User: Here are a response regulatory domain-containing protein from Roseobacteraceae and a 68-residue minibinder designed against it.

Target: MTIKILHLDDDPDILEIGRMALELNGVFDILQCMSGSEAVEAAKSFRPHVMLLDMMLPGTTGISVVEDLRRVPGLSQTPVIFMTARVQKDEVEKLMESGAAGVIPKPFDPVTLGGTILDILDQTAGEDTLAQAAGPS

Starting binder: SPRKRRQRRRIRELKAAIRALLRQLRYYERRKAKAGGGELAEINREIKELKRQTKALLRELKAEVQKP

Computed backbone of the complex, before any changes:
């Protein structure tokens, strides 16, 4: 079963590194966007199982993009993982309290990125979100 | 097989090299957060080069993992 990731970052180098890192796992279908509006529009047809969102975007924030994405029918409970350079304990706690499924520090480790995402999804699937999206096939 | 042992060793070496670049990248990202304007251009140049090297090593790792 292929896990669909919507990946939003405005840095094309980070997008390329992320795609290469996630392809090592062989279980992901990755759609990448460089702006929040592109991500919201693409999510309507792509229907991601998880959204990997940079916190700092030109003219907006990852949090604002999540608000828009959660208004897309069917995505209100889709796991969101924020990628952020701000990983102080209180900053991470605030993101988790806002409903994030996880936080990945930037710069991320490309060797472990896919495994980290799978671990976060496994923890979230105890809340039944991934089980609904993945299905038995 | 000797071929599979060389493949595994090469994979381990590539992973270690990628992690070494990550440590350097983290160092320069921390410097960027503290930088005055005078050194920012040099720091950004180093970050871009480290990203380039990371992509090159990831290409090698993908190719190595996919060998029959």

How does the binder sit?

Reply: It uses two helices. The first lies along the target's loop from Pro107 to Val111, with binder Arg19 forming a salt bridge to target Asp109. The second follows the target's helix, covering nonpolar Ile14, Ile17, Met20 and Leu24 while pairing basic side chains with nearby Asp11, Asp13, Glu16 and Glu23. Every structure and binding effect here comes from computation, not experiment.

User: Would p.Lys15Met disrupt binding to the target?

Reply: Yes, binding is predicted to suffer. Lys15, in the binder's first helix, rests against target Val111. Methionine might seem a natural partner for valine, but this candidate cannot be placed reliably, so its contacts offer no explanation. The starting design remains the template, the sequence each new candidate is built from and compared with.

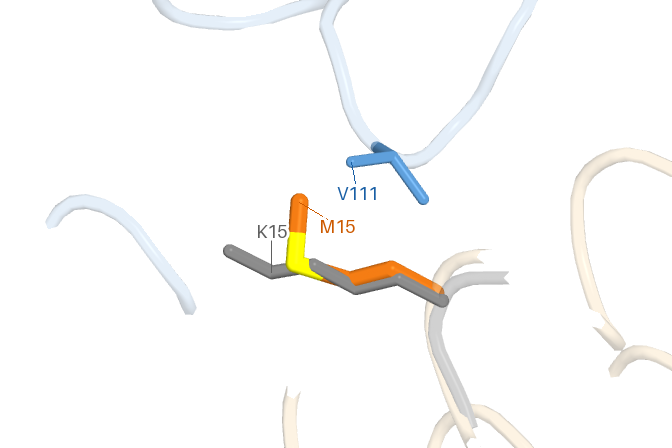
Binder mutation p.Lys15Met beside target Val111, with the old side chain gray, the new one orange and target residues blue. The close-ups each come from a single predicted structure, whose polar contacts are dashed; the discussion ignores those that don't recur across predictions.

User: Is the p.Leu58Tyr candidate predicted to be the better binder?

Reply: No, it is predicted to be far worse. Leu58, in the binder's second helix, nestles among target Ile17, Met20 and Pro110, where the target's helix and loop meet. With tyrosine, no dependable arrangement emerges. Its ring may be too bulky for that space.

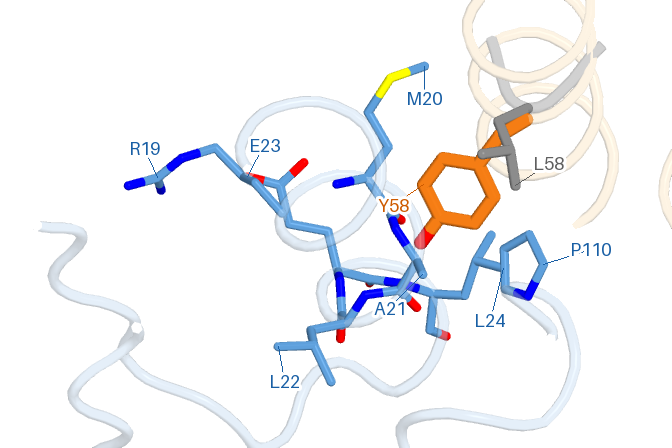
p.Leu58Tyr overlaid on the template's pose, near target Met20, Leu24 and Pro110.

User: If p.Leu58Ile were made, would the binder lose grip?

Reply: Yes, its predicted grip loosens. Isoleucine keeps target Met20 and Pro110 but no longer reaches Ile17. It matches leucine in size and greasiness while branching closer to the backbone, which suggests that shape matters here.

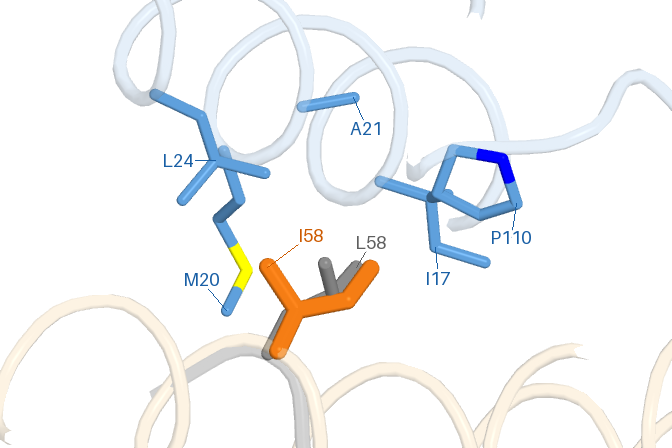
p.Leu58Ile among target Ile17, Met20 and Pro110.

User: Is binding worse or better with p.Leu22Met?

Reply: Neither; it is predicted to be about the same. Binder Leu22 lies across target Pro107, Phe108 and Asp109, whereas methionine touches Pro107 and Pro110. Elsewhere, binder Glu29 leaves Pro107 and binder Lys48 loses its salt bridge to target Asp13. The loop seems to accept either nonpolar side chain, and the template keeps leucine.

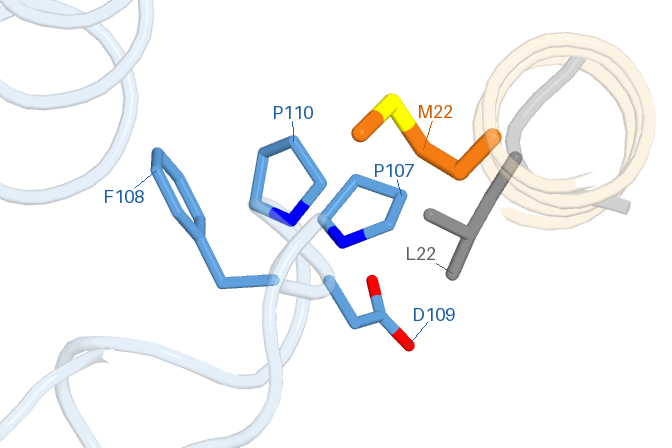
p.Leu22Met against target Pro107, Phe108, Asp109 and Pro110.

User: What would you expect p.Lys55Trp to do to binding strength?

Reply: Probably weaken it greatly. Binder Lys55 does two jobs: its charged tip pairs with target Asp13 and Glu16, while its carbon chain lies along Glu16, Ile17 and Met20. Tryptophan cannot form those salt bridges and is much wider, and either could explain why the candidate finds no convincing position.

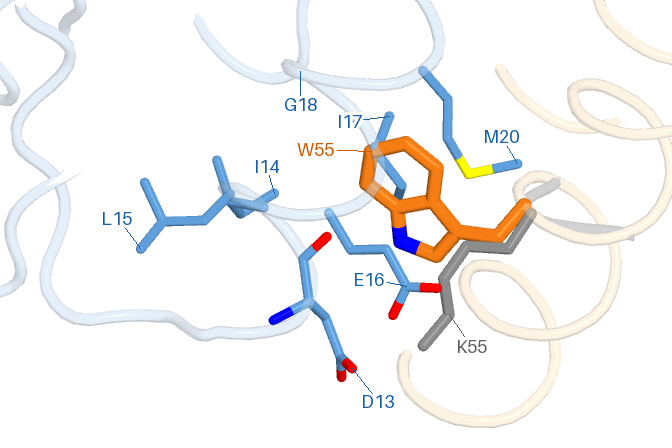
p.Lys55Trp overlaid on the template's pose, near target Asp13, Glu16, Ile17 and Met20.

User: Would p.Leu58Trp likely compromise the binder's hold?

Reply: Yes, the predicted hold is much weaker. Leucine's fit against target Ile17, Met20 and Pro110 gives way to an uncertain placement. As with tyrosine, a large ring presumably crowds the site.

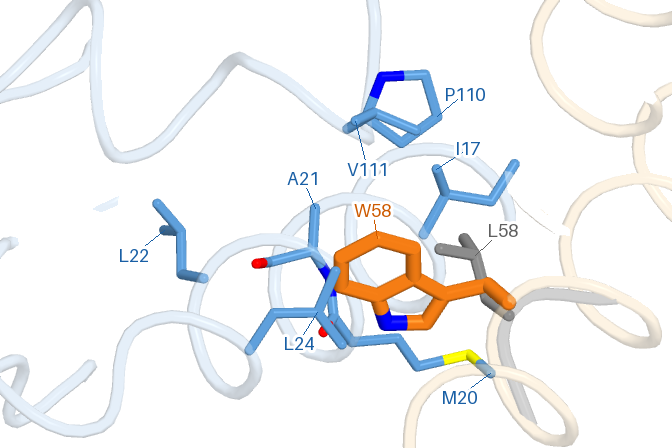
p.Leu58Trp overlaid on the template's pose, near target Ile17, Met20 and Pro110.

User: Would p.Leu58Asn disrupt binding?

Reply: Yes, severely in the prediction, and the complex is again poorly defined. Asparagine is close to leucine in size, but would set a polar amide among nonpolar target Ile17, Met20 and Pro110. Together, the candidates at this position suggest a need for both leucine's shape and its hydrophobicity.

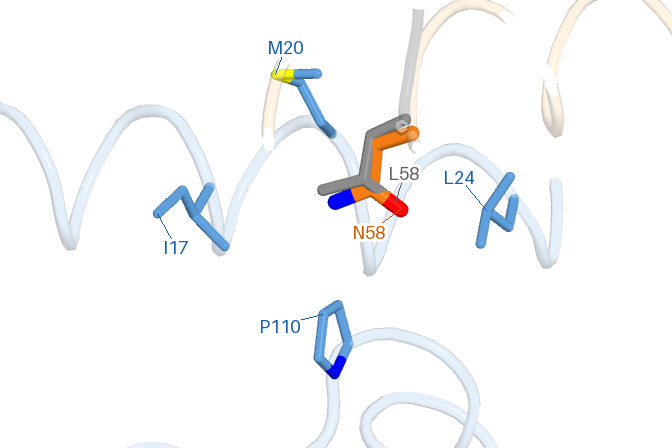
p.Leu58Asn near target Ile17, Met20, Leu24 and Pro110.

User: Is p.Arg59Tyr predicted to make a better binder?

Reply: No, it is predicted to be comparable. Arg59, in the binder's second helix, forms a salt bridge with target Glu16 and leans on Met20. Tyrosine gives up the bridge and only grazes Met20, so those contacts seem to contribute little. The template is unchanged.

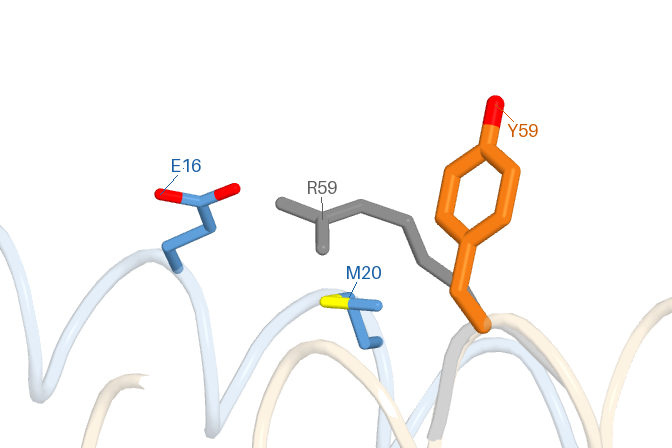
p.Arg59Tyr beside target Glu16 and Met20.

User: With p.Ile18Leu, would the binder lose grip?

Reply: No, its grip is predicted to tighten. Ile18, in the binder's first helix, touches target Pro110 and Val111, while leucine touches only Val111, so the contacts do not explain the gain. Leucine generally suits helices better, which may help. This candidate becomes the template.

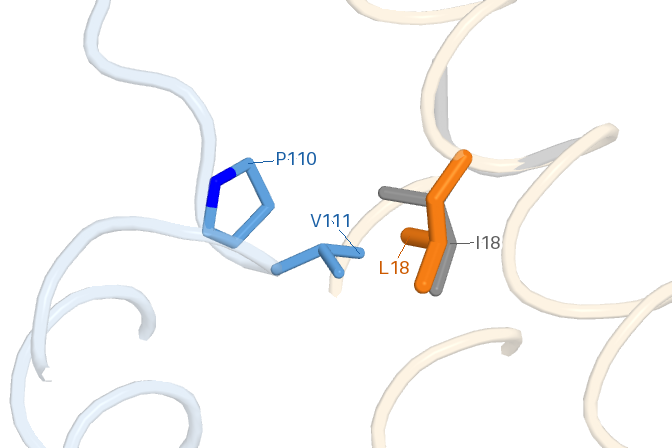
p.Ile18Leu beside target Pro110 and Val111.

User: Is binding worse or better with p.Arg26Gln + p.Leu61Phe?

Reply: Far worse, by prediction. In the template, binder Arg26 rests on target Pro107 and hydrogen-bonds to its backbone, while binder Leu61 meets target Leu24. The candidate has no trustworthy placement. Phenylalanine could crowd Leu24, but the loss cannot be assigned to either mutation alone.

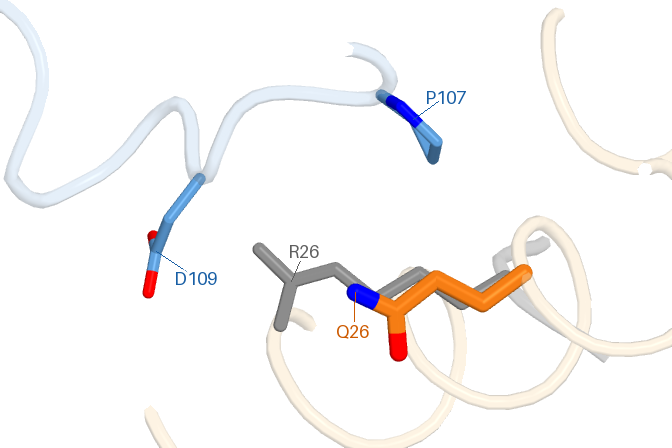
p.Arg26Gln near target Pro107 and Asp109.

User: What would you expect from p.Glu29Tyr, if anything?

Reply: Probably weaker binding. Glu29, in the binder's first helix, touches target Pro107, and so does tyrosine. Aromatic rings often sit well against proline, but this one gains no new partner, and the contacts leave the decline unexplained.

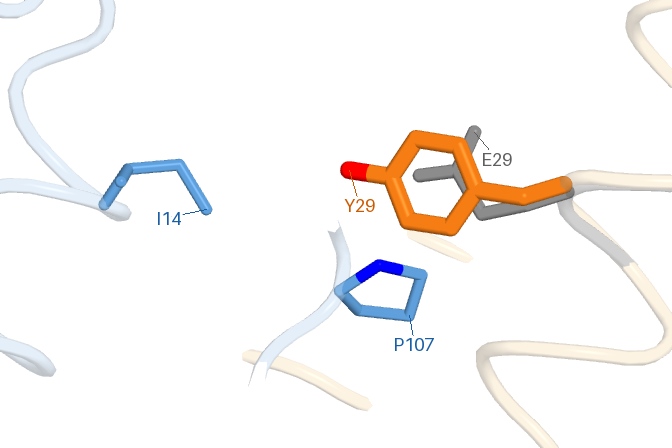
p.Glu29Tyr near target Ile14 and Pro107.

User: Would p.Arg59Ile likely compromise the hold?

Reply: Unlikely; the hold probably stays about the same. In this template, binder Arg59 touches only target Met20, and isoleucine does likewise. As with tyrosine, the positive charge appears dispensable, but nothing is gained and arginine stays.

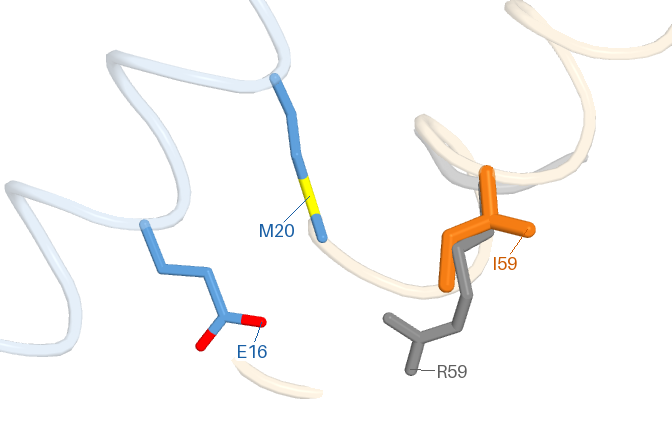
p.Arg59Ile beside target Glu16 and Met20.

User: Would p.Arg26Glu disrupt binding?

Reply: No, it is predicted to enhance binding. Glutamate stays against target Pro107 but lacks arginine's hydrogen bond to that backbone, so the bond is evidently not essential. No new contact accounts for the gain, though an acid might ease repulsion within this very basic binder. The template now carries p.Ile18Leu + p.Arg26Glu.

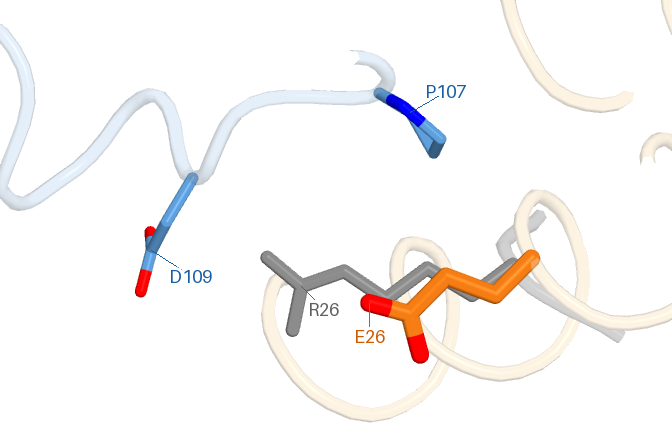
p.Arg26Glu near target Pro107 and Asp109.

User: Is p.Leu25Ile + p.Arg59Met predicted to be the better binder?

Reply: No, it is predicted to be far worse. Binder position 25 still touches target Pro107, position 59 still touches target Met20, and binder Arg19 picks up target Val111, so the contacts show no obvious damage. The tolerance of position 59 casts suspicion on isoleucine's branching at 25, but neither mutation is tested alone.

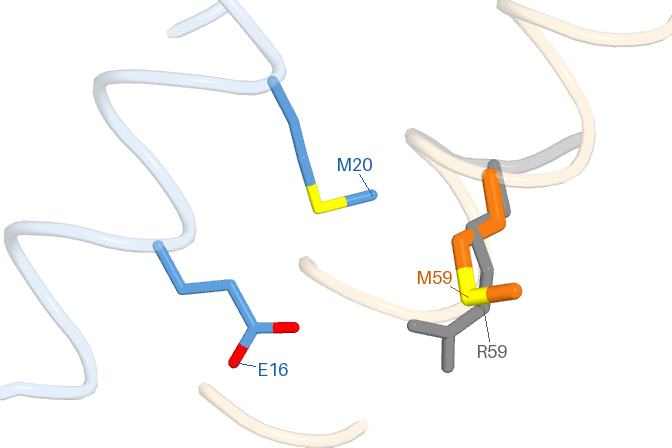
p.Arg59Met beside target Glu16 and Met20.

User: If p.Thr54Ile were made, would the grip loosen?

Reply: Yes, it is predicted to loosen sharply. Thr54, in the binder's second helix, rests against target Ile17, as does isoleucine. A greasier residue might seem to suit that partner, and the contacts do not show why it fares badly. There may be room only for a small side chain.

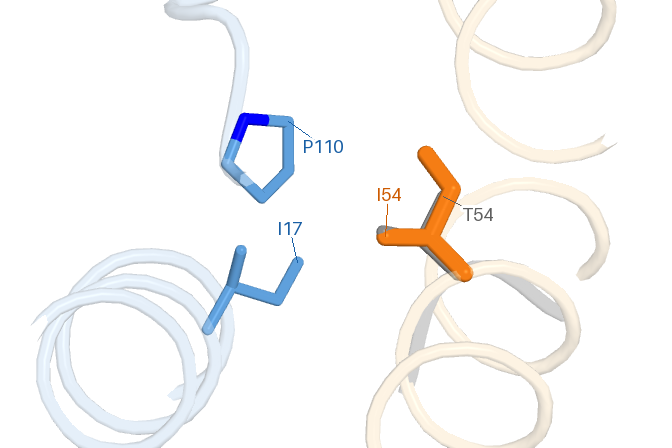
p.Thr54Ile near target Ile17 and Pro110.

User: Is binding worse or better with p.Lys15Tyr + p.Lys51His?

Reply: Better, in the prediction. Binder Tyr15 keeps lysine's contact with target Val111. In the second helix, binder His51 gives up the salt bridge to target Asp11 but stays against Asp13, Ile14 and Ile17. Rings may cover these partly nonpolar surfaces well, although neither mutation can be credited separately. Both join the template.

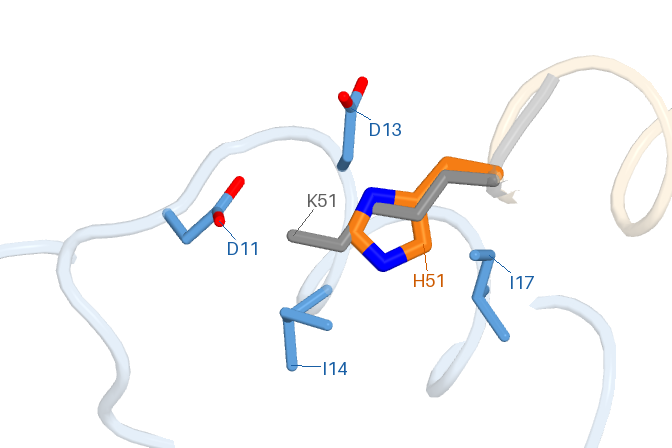
p.Lys51His among target Asp11, Asp13, Ile14 and Ile17.

User: What would you expect p.Lys67Leu to do to binding strength?

Reply: Probably nothing. Position 67 lies in the binder's tail, where neither lysine nor leucine makes lasting contact with the target. The template keeps lysine.

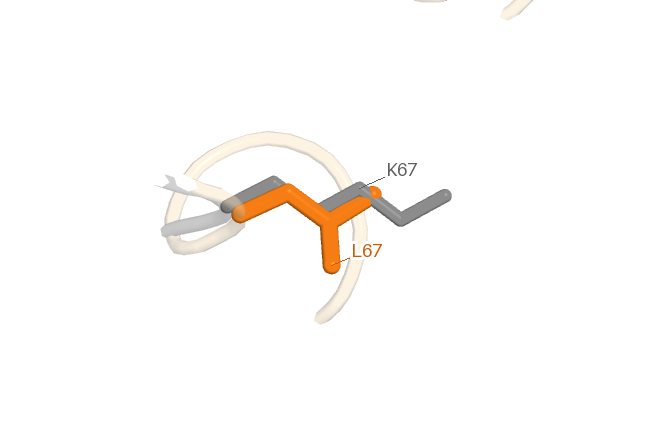
p.Lys67Leu, with no target residue close enough to be drawn.

User: Which design comes out best overall?

Reply: The one carrying p.Lys15Tyr + p.Ile18Leu + p.Arg26Glu + p.Lys51His. Its interface is modelled with confidence, and it is predicted to bind far better than the starting design.

Its sequence is: SPRKRRQRRRIRELYAALRALLRQLEYYERRKAKAGGGELAEINREIKELHRQTKALLRELKAEVQKP

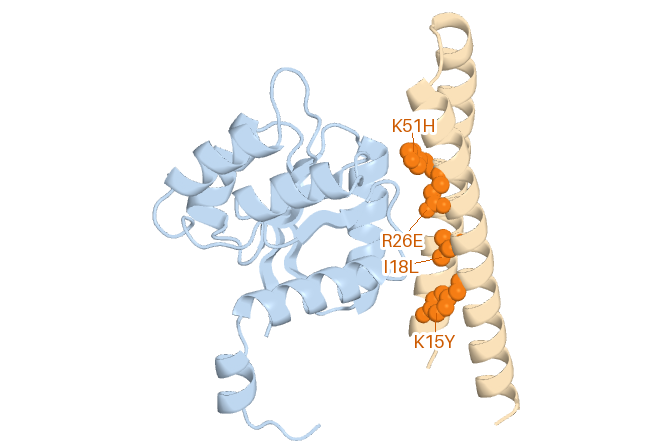
The final complex, with the target pale blue, the binder pale orange and side chains that differ from the start as orange spheres.

User: What does this target want from a binder?

Reply: The predictions favor well-fitted nonpolar side chains flanked by charged ones. Along the target's helix, binder position 58 wants leucine against Met20 and Pro110, position 54 prefers threonine to isoleucine against Ile17, and position 55 prefers lysine, which reaches Asp13 and Glu16, to tryptophan. Binder Leu61 covers target Leu24, while binder Lys48 and Lys62 pair with Asp13 and Glu23, though none of these is mutated alone.

Along the target's loop, the predictions favor leucine at binder position 18 beside Val111, leucine or methionine at 22, and glutamate at 26 and 29 beside Pro107, with binder Leu25 and the Arg19 bridge to target Asp109 retained. Tyr15 and His51 are favored as a pair. Binder positions 59 and 67 look permissive.

The changes to avoid, on these predictions, are aromatic rings, asparagine or isoleucine at 58, added bulk at 54 or 55, tyrosine at 29, methionine at 15, and the pairs p.Arg26Gln + p.Leu61Phe and p.Leu25Ile + p.Arg59Met. Fit appears to matter more to this target than extra hydrophobic surface.